The target is an AraC effector-binding domain-containing protein, and the sequence used here may be just one domain of it. The site combines a helical face, neighbouring strands and several loops. The binder is a nanobody with three binding loops, CDR1 to CDR3.

Target sequence: MKYRIVKKRPFSIVGFKKQVPVVTEGTNPEIEAMRELLTDEVMEDLSNLADTEPFGIISVSQATTNELDEPMIDHYLGVAVSSGQTKSYDVLPVERTDWAVFEAVGQFPESLESLWHEIFTEWLPNADYVINEAIPLLWNAEDYTADTKNPVCEVWIPVTPK

Starting nanobody: QVQLAESGGGLVQAGGSLRLSCAASGRKVSFSNMGWFRQAPGKERDFVAGILLIAIFKYYADSVKGRFTITRDNYKNTLYLQMDSLKPEDTAVYYCKGNKSLNIFSDKDAVWGQGTLVTVSS

Backbone model:
């Protein structure tokens, strides 16, 4: 399995945050609905703010609970910004860490699903790295719309050396 | 504190099916990862199947892929393992695990059930 190590200084995911219920089958309709917030005007703003890897529209999900102690997901959808400029968008700070970066090429969604499977069943059990548990994983899906013959997506796993 | 309790184990003939349940009770916690492990007599505990809750993604050990299916009922707060086409080598005590870590193999802050015995006769 091919991957690269990227050393990143602190940055932010700038865009939208929404707390959504956990879904275990199919797609999460509330996460899908978040993409409607990416109007042409918003996309222009975010594209002007974006200045660092990972490029494109970035997804982050973190396990959490609501006021009733029910399991939820905090989901972020945005762009990576190192300048500190956020306008009025929601912000997820990302602390300094190293990243294991995995690339999938091919037809969405199958290519991303295959990548997730390889990471969690093959790479993770044998990794020379420890997951940095303080930092959420990221994935981009700039080719999520499949508007090219060979769409590319990336999974970014926060790591430290063993 | 949260507690996990497995049920549904038993004796079944090769080629048969069983469904294991893992009920969570007590204080609710947000797991990032849940899964099933098994331990055959005299062997180490092996990974069987997992579900990454933050990305709605299921993953399986090669030995069970295509035969076992992991699911979760969020309303009942219950994790399931549907086991089809069972073989004698599937005989083991099956354990449910919940984890805040993305790494299902980490034992830091992990919650384990007590186990349920599955015996598959030839």
């Amino acid at each position: 399995m091919k991957y690269r190590i990227v050393k990143k200084r602190p940055f932010s995911i700038v865009g939208f945050k929404k707390q959504v219920p956990v879904v275990t089958e199919g797609t999460n309709p509330e996460i899908e609905a978040m993409r409607e917030l990416l109007t042409d005007e918003v996309m222009e703003d975010l594209s002007n703010l974006a200045d660092t890897e990972p490029f494109g529209i970035i997804s982050v999900s973190q396990a959490t609970t609501n006021e009733l102690d029910e399991p939820m997901i905090d989901h972020y959808l945005g762009v990576a910004v190192s300048s500190g400029q956020t306008k009025s968008y929601d912000v997820l700070p990302v602390e300094r860490t190293d990243w294991a970066v995995f690339e999938a090429v091919g037809q969405f969604p199958e290519s991303l699903e295959s990548l997730w499977h390889e990471i969690f069943t093959e790479w993770l059990p044998n990794a020379d790295y420890v997951i940095n548990e303080a930092i959420p994983l990221l994935w981009n899906a700039e080719d999520y719309t499949a508007d090219t013959k060979n769409p590319v997506c990336e999974v970014w796993i926060p790591v430290t050396p063993k | 504190q949260v507690q996990l309790a497995e049920s549904g184990g038993g004796l079944v003939q090769a080629g048969g099916s069983l469904r294991l349940s893992c009920a969570a009770s007590g204080r609710k916690v947000s797991f990032s990862n849940m899964g099933w492990f098994r331990q055959a007599p005299g062997k180490e505990r092996d990974f069987v199947a997992g579900i990454l809750l933050i990305a709605i993604f299921k993953y399986y050990a090669d030995s069970v892929k295509g035969r076992f299916t992991i699911t979760r009922d969020n309303y009942k707060n219950t994790l399931y393992l549907q086991m089809d086409s069972l073989k004698p080598e599937d005989t083991a005590v099956y354990y449910c695990k919940g984890n805040k870590s993305l790494n299902i193999f980490s034992d830091k802050d992990a919650v384990w059930g007590q186990g349920t015995l599955v015996t598959v006769s030839s």

Residues are numbered sequentially along each chain, not by an antibody convention. All structures and binding outcomes here come from computation, and none has been measured.

At the start, CDR1 lies against the target strand bearing Ala63 and Thr64. CDR2 stretches from the target's Val22–Glu25 loop to the helix bearing Trp116 and Phe120, while CDR3 meets target Leu124, Pro125, Glu133 and Leu137. Each round mutates the template, meaning the best nanobody so far, and is compared with it.

## Round 1: CDR1 and CDR2

The mutations are Ser30→His, Leu53→Tyr and Ile54→Leu. Ser30 touches target Ala63 and hydrogen-bonds to the Thr64 backbone, Leu53 touches target Val22, and Ile54 meets target Ala63 and makes a backbone hydrogen bond to Ser61. Predicted binding is greatly reduced, and the variant cannot be placed reliably. The two new rings may crowd the site.

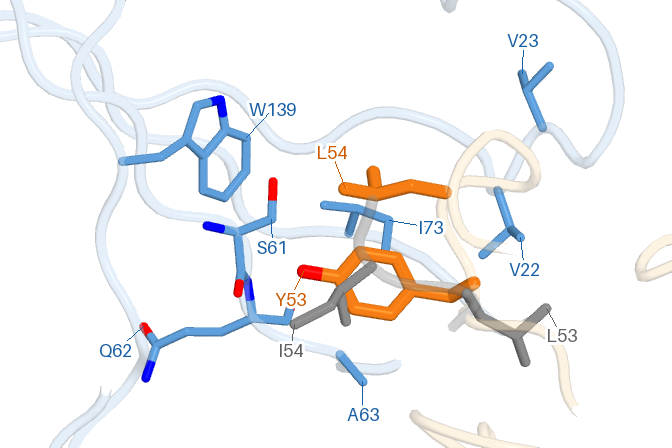
Ile54→Leu and Leu53→Tyr overlaid on the template's pose near target Val22, Ser61 and Ala63, with old side chains gray, new ones orange and target residues blue. The close-ups each come from a single predicted structure, whose polar contacts are dashed; the text counts only contacts that most of the models share.

## Round 2: CDR2 and CDR3

Leu53→Met and Ile54→Tyr alter the contacts with target Val22, Ser61 and Ala63, while Ser101→Thr changes a hydrogen-bond partner of target Glu133. The modelled interaction gets weaker. No dependable pose emerges, though tyrosine, the largest change, may be too bulky beside the strand.

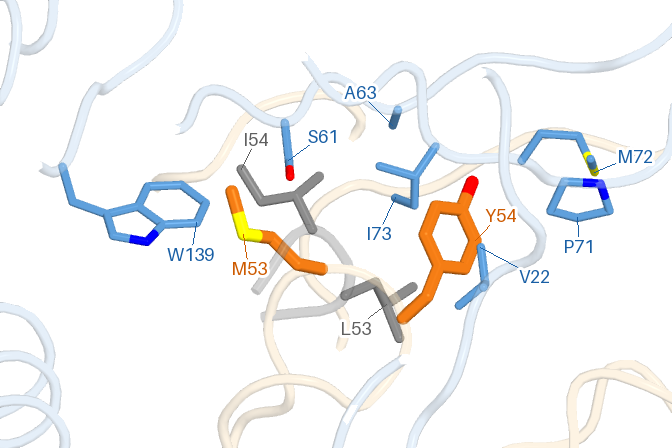
Ile54→Tyr and Leu53→Met overlaid on the template's pose near target Val22, Ala63 and Ile73.

## Round 3: within CDR2

Leu52→Lys replaces a side chain resting on target Trp116 and Phe120, and Ile54→Tyr is tried again beside target Ala63. The result is a much weaker modelled interaction, with an uncertain pose. A charge against aromatic rings could be costly, as could the tyrosine's bulk.

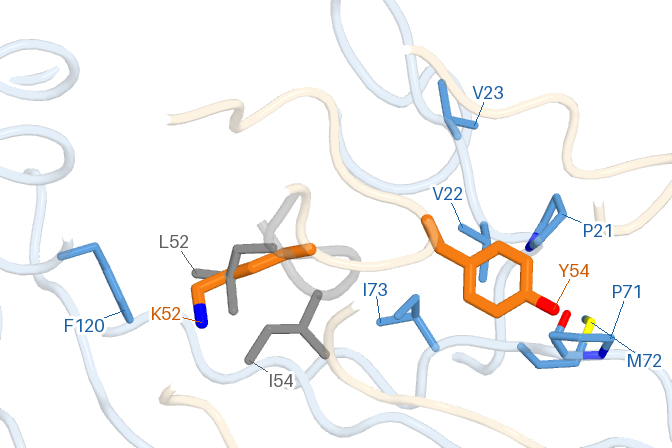
Ile54→Tyr and Leu52→Lys overlaid on the template's pose near target Val22, Ile73 and Phe120.

## Round 4: CDR1 and CDR3

Ser30→Val removes the hydroxyl beside target Thr64, and Leu102→Lys replaces a contact with target Leu137. Predicted binding is reduced, and the docking is unreliable. Lysine is plausibly a poor substitute against a hydrophobic partner.

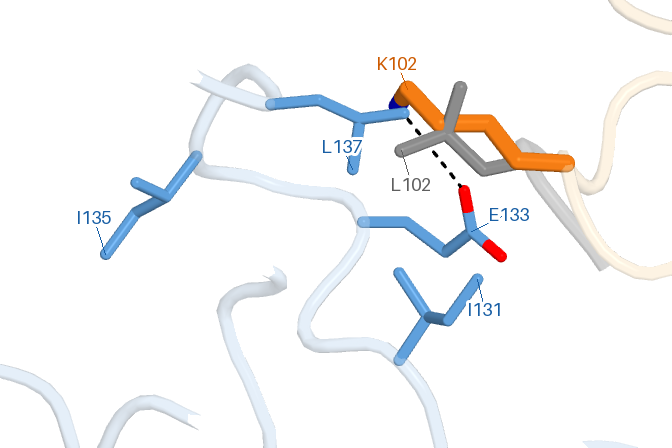
Leu102→Lys near target Ile131, Glu133 and Leu137.

## Round 5: CDR1 and CDR2

This round combines Ser30→Gln, beside target Ala63 and Thr64, with Leu52→Ile and Tyr59→Trp. Leu52 touches target Trp116 and Phe120, and Tyr59 touches Phe120 and Thr121. The modelled interaction gets far weaker. Without a trustworthy pose, the cause stays unclear.

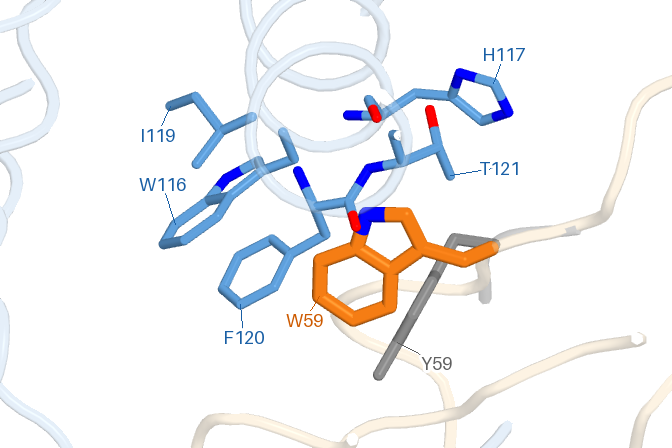
Tyr59→Trp overlaid on the template's pose near target His117, Phe120 and Thr121.

## Round 6: within CDR3

The mutations are Ser101→Arg and Phe105→Tyr. Ser101 hydrogen-bonds to target Glu133, and Phe105 lies against target Pro125. Predicted binding is greatly improved, and this variant becomes the template.

Tyr105 keeps Pro125, adds Leu124 and hydrogen-bonds to the backbone of target Phe120. Its hydroxyl probably anchors a ring that already suits this nonpolar patch. Arg101 lies along Glu133, where its positive charge may help, although no salt bridge is modelled. Elsewhere, binder Ala55 reaches target Trp139, and binder Tyr60 gains a backbone hydrogen bond to His117. The two mutations share the credit.

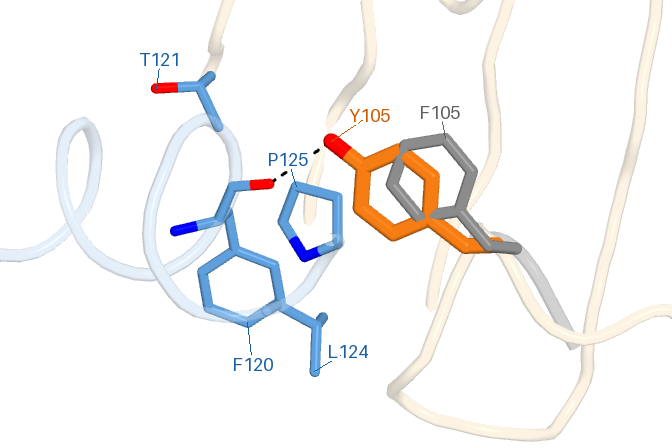
Phe105→Tyr near target Phe120, Leu124 and Pro125.

## Round 7: CDR1 and CDR2

Ser30→Phe, Ser32→Lys and Leu52→Asn come together. In the template, Ser30 touches target Ala63, Thr64 and Pro71, Ser32 grazes Ala63, and Leu52 rests on Trp116 and Phe120. The modelled interaction gets stronger, and all three mutations enter the template.

Phe30 gives up the Thr64 hydrogen bond but spans target Val22, Ala63, Pro71 and Ile73, a hydrophobic patch that likely suits a broad ring. Lys32 settles against Ala63. Asn52 only brushes target Phe120, which binder Phe57 now contacts, and Ile54 loses its hydrogen bond to target Ser61. The added nonpolar contact may outweigh these losses, but no mutation is tested alone.

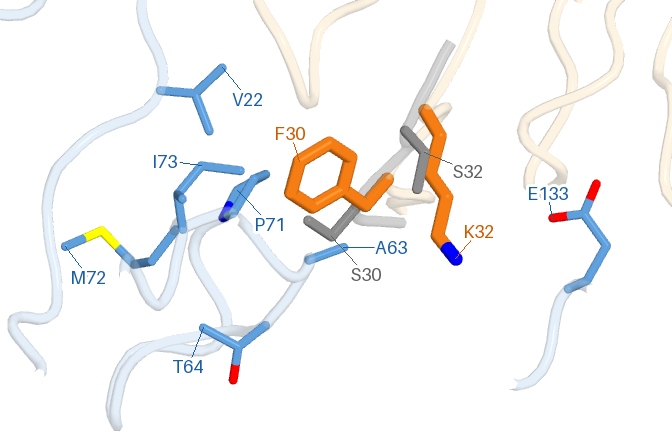
Ser30→Phe and Ser32→Lys near target Val22, Ala63, Pro71 and Ile73.

## Round 8: CDR2 and CDR3

The mutations are Phe57→Ile, Leu102→Gly and Asn103→Leu. Phe57 touches target Trp116 and Phe120, Leu102 touches Ile131, Glu133 and Leu137, and Asn103 touches Leu124. Both CDR3 residues also hydrogen-bond to target Glu133 through their backbones. Predicted binding is sharply reduced, with no reliable placement. Losing a ring and the whole leucine side chain probably strips away useful packing.

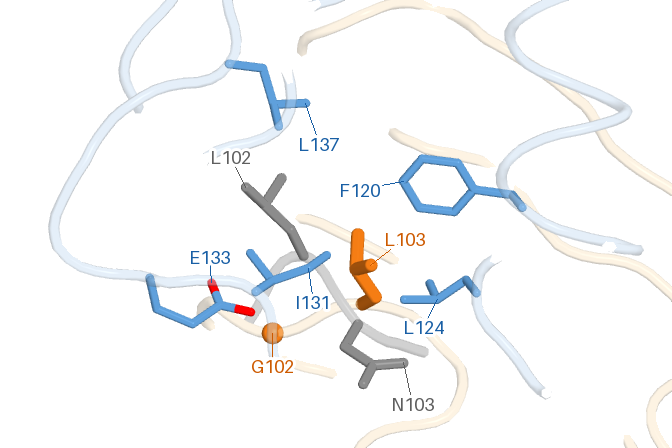
Asn103→Leu and Leu102→Gly overlaid on the template's pose near target Leu124, Ile131 and Leu137.

## Round 9: CDR1 and CDR3

Phe30→Leu acts at the target patch around Pro71, Lys32→Arg at target Ala63, and Arg101→Ala at target Glu133. The modelled interaction becomes much weaker. The pose is uncertain, but the smaller residues at 30 and 101 may leave their partners uncovered.

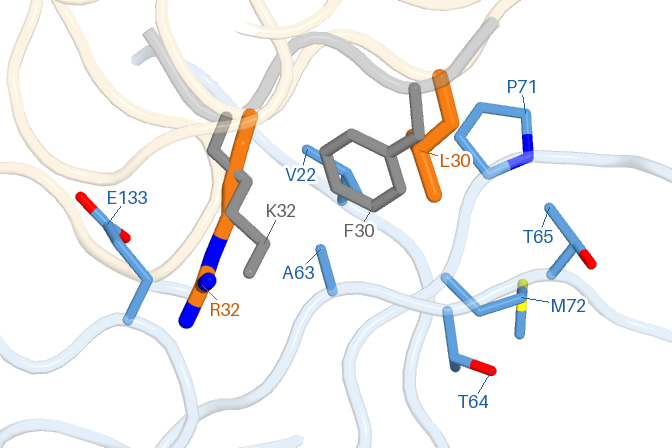
Phe30→Leu and Lys32→Arg near target Ala63, Pro71 and Glu133.

## Round 10: CDR1 and CDR3

Phe30→Val shrinks the side chain spanning target Val22, Ala63, Pro71 and Ile73. Tyr105→Phe removes the hydroxyl by the target Phe120 backbone. Together they leave predicted binding greatly reduced. Val30 reaches only Ala63 and Pro71, and Phe105 keeps Leu124 and Pro125 but loses the hydrogen bond. Either loss could matter.

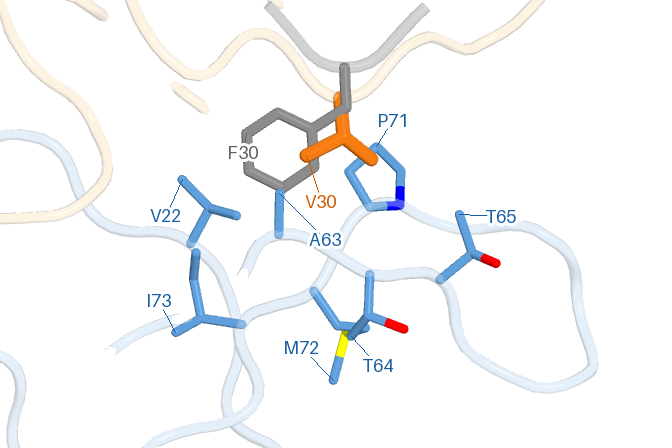
Phe30→Val near target Val22, Ala63, Pro71 and Ile73.

## Round 11: CDR2 and CDR3

Ile51→Val, Ile54→Asp and Arg101→Leu change residues touching, respectively, target Thr24, Ser61 with Ala63, and Glu133. The modelled interaction gets far weaker. Val51 makes no consistent contact, while Leu101 still meets Glu133. Asp54 hydrogen-bonds to Ser61 and the Ala63 backbone, but binder Phe30 loses target Val22 and Ile73. The new polar bonds apparently cannot make up for the lost packing.

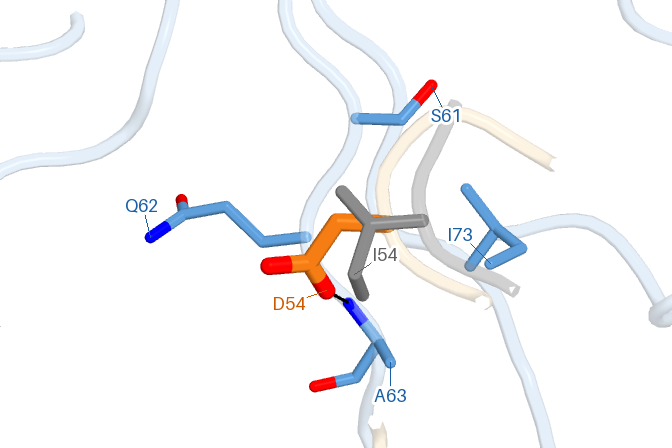
Ile54→Asp near target Ser61, Ala63 and Ile73.

## Round 12: CDR1 and CDR2

Here the mutations are Asn33→His, Ile54→Glu and Tyr59→His. Asn33 grazes target Phe120, Ile54 touches Ser61 and Ala63, and Tyr59 covers His117, Phe120 and Thr121. Predicted binding is again much reduced. His33 contacts Phe120, His59 loses His117, and Glu54 bonds to the strand much as aspartate does. Binder Phe30 again loses target Ile73, suggesting that an acid at 54 disturbs the hydrophobic packing nearby.

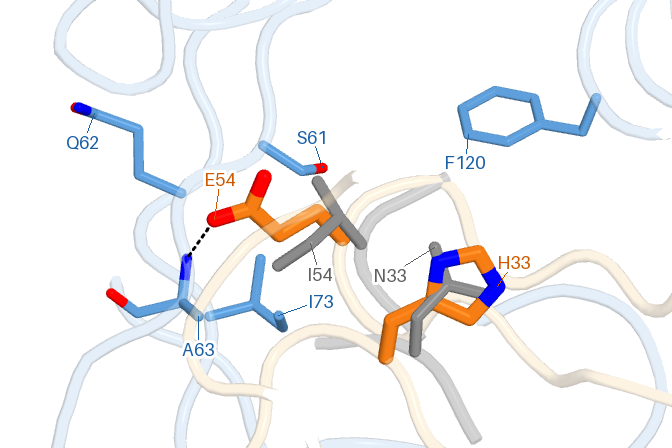
Ile54→Glu and Asn33→His near target Ser61, Ala63 and Phe120.

## Round 13: CDR2 and CDR3

Ile54→Thr puts a hydroxyl in the residue touching target Ser61 and Ala63, and Arg101→Phe swaps the side chain along target Glu133. A far weaker modelled interaction follows. Thr54 makes a backbone hydrogen bond to Ser61 and touches Ala63 and Ile73, while Phe101 stays against Glu133. However, binder Leu53 and Ile56 lose target Thr24 and Glu25. That loosening, or the missing positive charge, may be responsible.

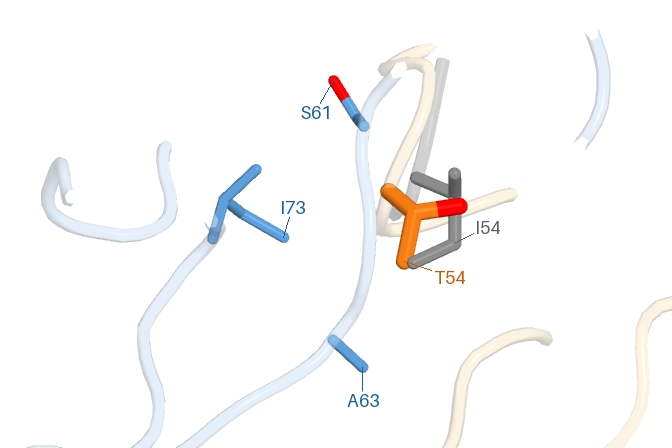
Ile54→Thr near target Ser61, Ala63 and Ile73.

## Round 14: within CDR3

Leu102→Tyr enlarges the residue against target Ile131, Glu133 and Leu137, and Tyr105→Phe again removes the hydroxyl near target Phe120. Predicted binding is reduced. Tyr102 keeps leucine's contacts, so the visible loss is the hydrogen bond from position 105. This suggests that the hydroxyl matters, though a cost from Tyr102 cannot be excluded.

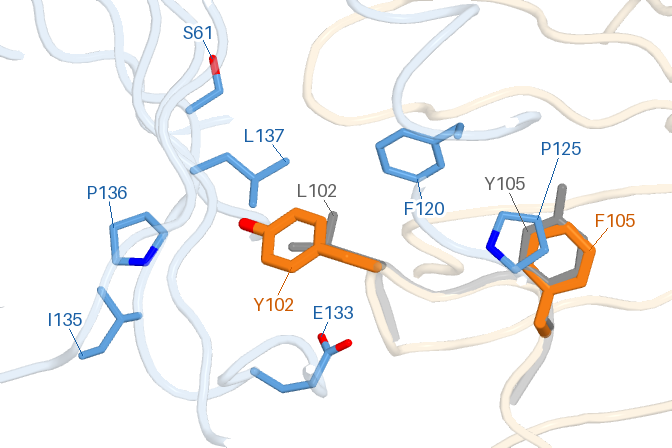
Leu102→Tyr and Tyr105→Phe near target Phe120, Pro125, Glu133 and Leu137.

## Round 15: CDR2 and CDR3

Phe57→Pro replaces the ring on target Trp116 and Phe120, and Arg101→Ser restores the original residue beside target Glu133. The modelled interaction gets much weaker. Ser101 regains its hydrogen bond, but Pro57 has no lasting contact, and binder Phe30 loses target Val22 and Ile73. Proline may both vacate the helical face and reshape CDR2.

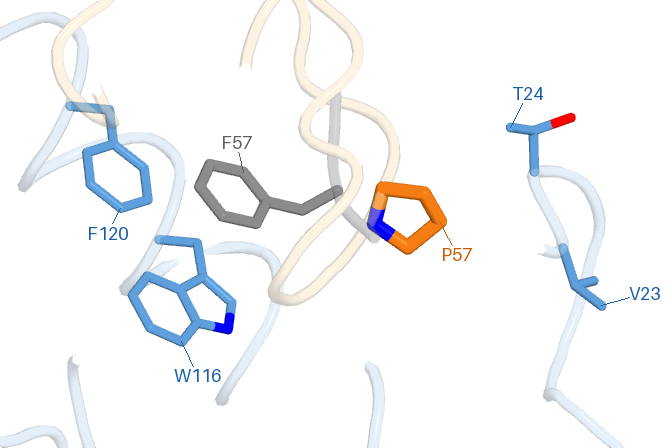
Phe57→Pro near target Trp116 and Phe120.

## Round 16: CDR1 and CDR2

The mutations are Lys32→Leu, Asn33→His and Ile51→Leu. The old residues touch target Ala63, Phe120 (lightly) and Thr24, respectively. Predicted binding is greatly reduced. The variant has no dependable pose, and these modest contacts do not explain so large a change.

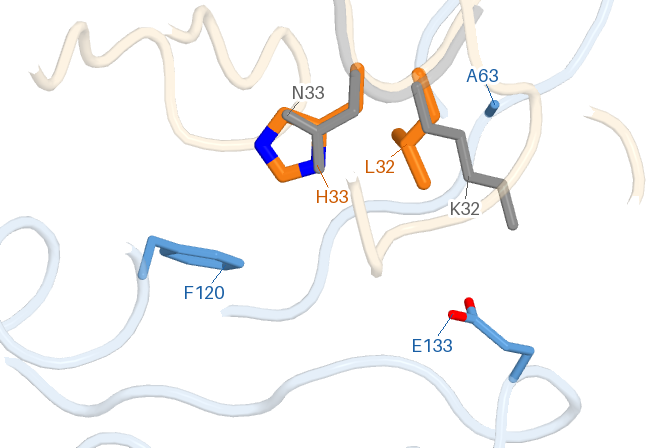
Lys32→Leu and Asn33→His near target Ala63, Phe120 and Glu133.

## Round 17: CDR2 and CDR3

Lys58→Gln neutralizes the salt-bridge partner of target Glu25. Asn103→Phe replaces a residue that touches target Leu124 and bonds through its backbone to Glu133. The modelled interaction ends up far weaker. Gln58 only skims target Thr24 and His117. Phe103 lies on Leu124 and Pro125, while binder Tyr105 loses Leu124 and its hydrogen bond, so the two rings probably compete. A new salt bridge from binder Lys32 to target Glu133 does not offset the losses.

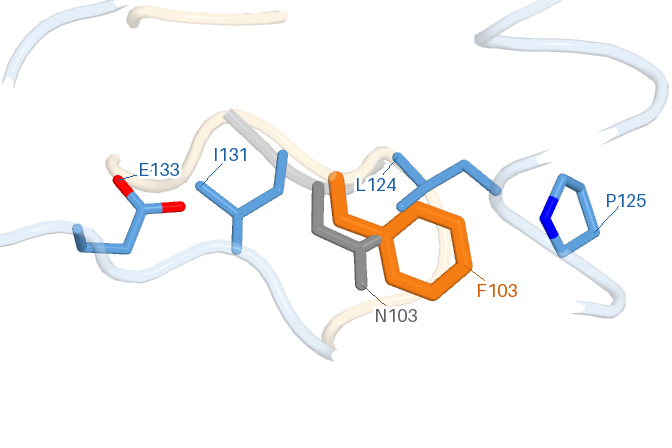
Asn103→Phe near target Leu124, Pro125 and Glu133.

## Round 18: within CDR3

Leu102→Tyr, against target Ile131 and Leu137, is paired with Asn103→Ile, against target Leu124. Both old residues make backbone hydrogen bonds to target Glu133. Predicted binding is greatly reduced, and the placement is unreliable. Since Tyr102 keeps its contacts in round 14, suspicion leans toward the branched, nonpolar Ile103 or the combination.

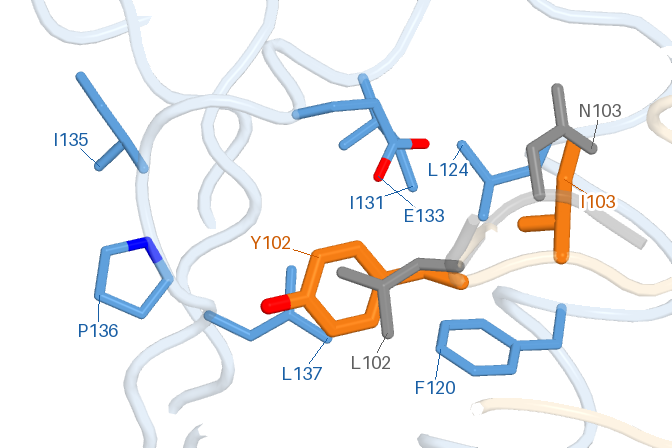
Leu102→Tyr and Asn103→Ile near target Leu124, Ile131, Glu133 and Leu137.

## What the target wants

The best design is the round 7 template, carrying Ser30→Phe, Ser32→Lys, Leu52→Asn, Ser101→Arg and Phe105→Tyr. Its interface is modelled with confidence, and its predicted binding is greatly improved over the start.

Final nanobody: QVQLAESGGGLVQAGGSLRLSCAASGRKVFFKNMGWFRQAPGKERDFVAGINLIAIFKYYADSVKGRFTITRDNYKNTLYLQMDSLKPEDTAVYYCKGNKRLNIYSDKDAVWGQGTLVTVSS

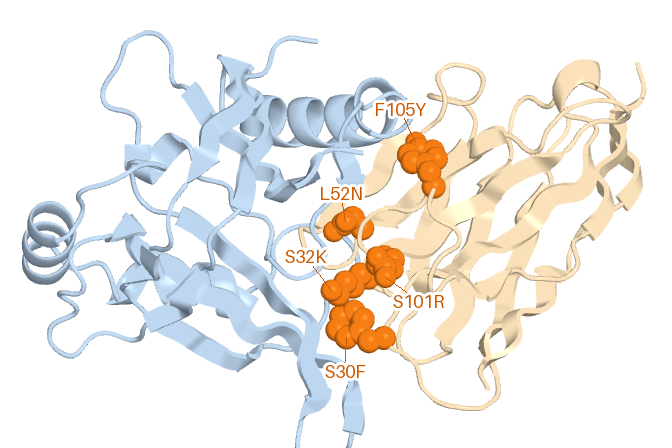
The final complex, with the target pale blue, the binder pale orange and side chains that differ from the start as orange spheres.

Because mutations always come in groups, each preference is an inference. In CDR1, the predictions favor a broad aromatic side chain at binder position 30, covering target Val22, Ala63, Pro71 and Ile73, with Lys32 alongside.

In CDR2, they favor isoleucine at 54 against the strand, Phe57 and Tyr59 on the helix around target Phe120, and a positive charge at 58 for target Glu25. Binder Ile51, Leu53 and Ile56 hold the target's Val22–Glu25 loop, helped by hydrogen bonds from framework Arg72 and Asn74.

In CDR3, they favor arginine at 101 beside target Glu133, leucine at 102 against Ile131 and Leu137, and a compact asparagine at 103. That leaves room for Tyr105 to cover target Leu124 and Pro125 and hydrogen-bond to the Phe120 backbone.

The predictions argue against shrinking Phe30, putting acidic or bulky residues at 54, removing the ring at 57, neutralizing 58 or 101, placing large nonpolar groups at 103, and dropping the hydroxyl at 105. They also disfavor gaining a polar bond at the expense of the surrounding hydrophobic packing.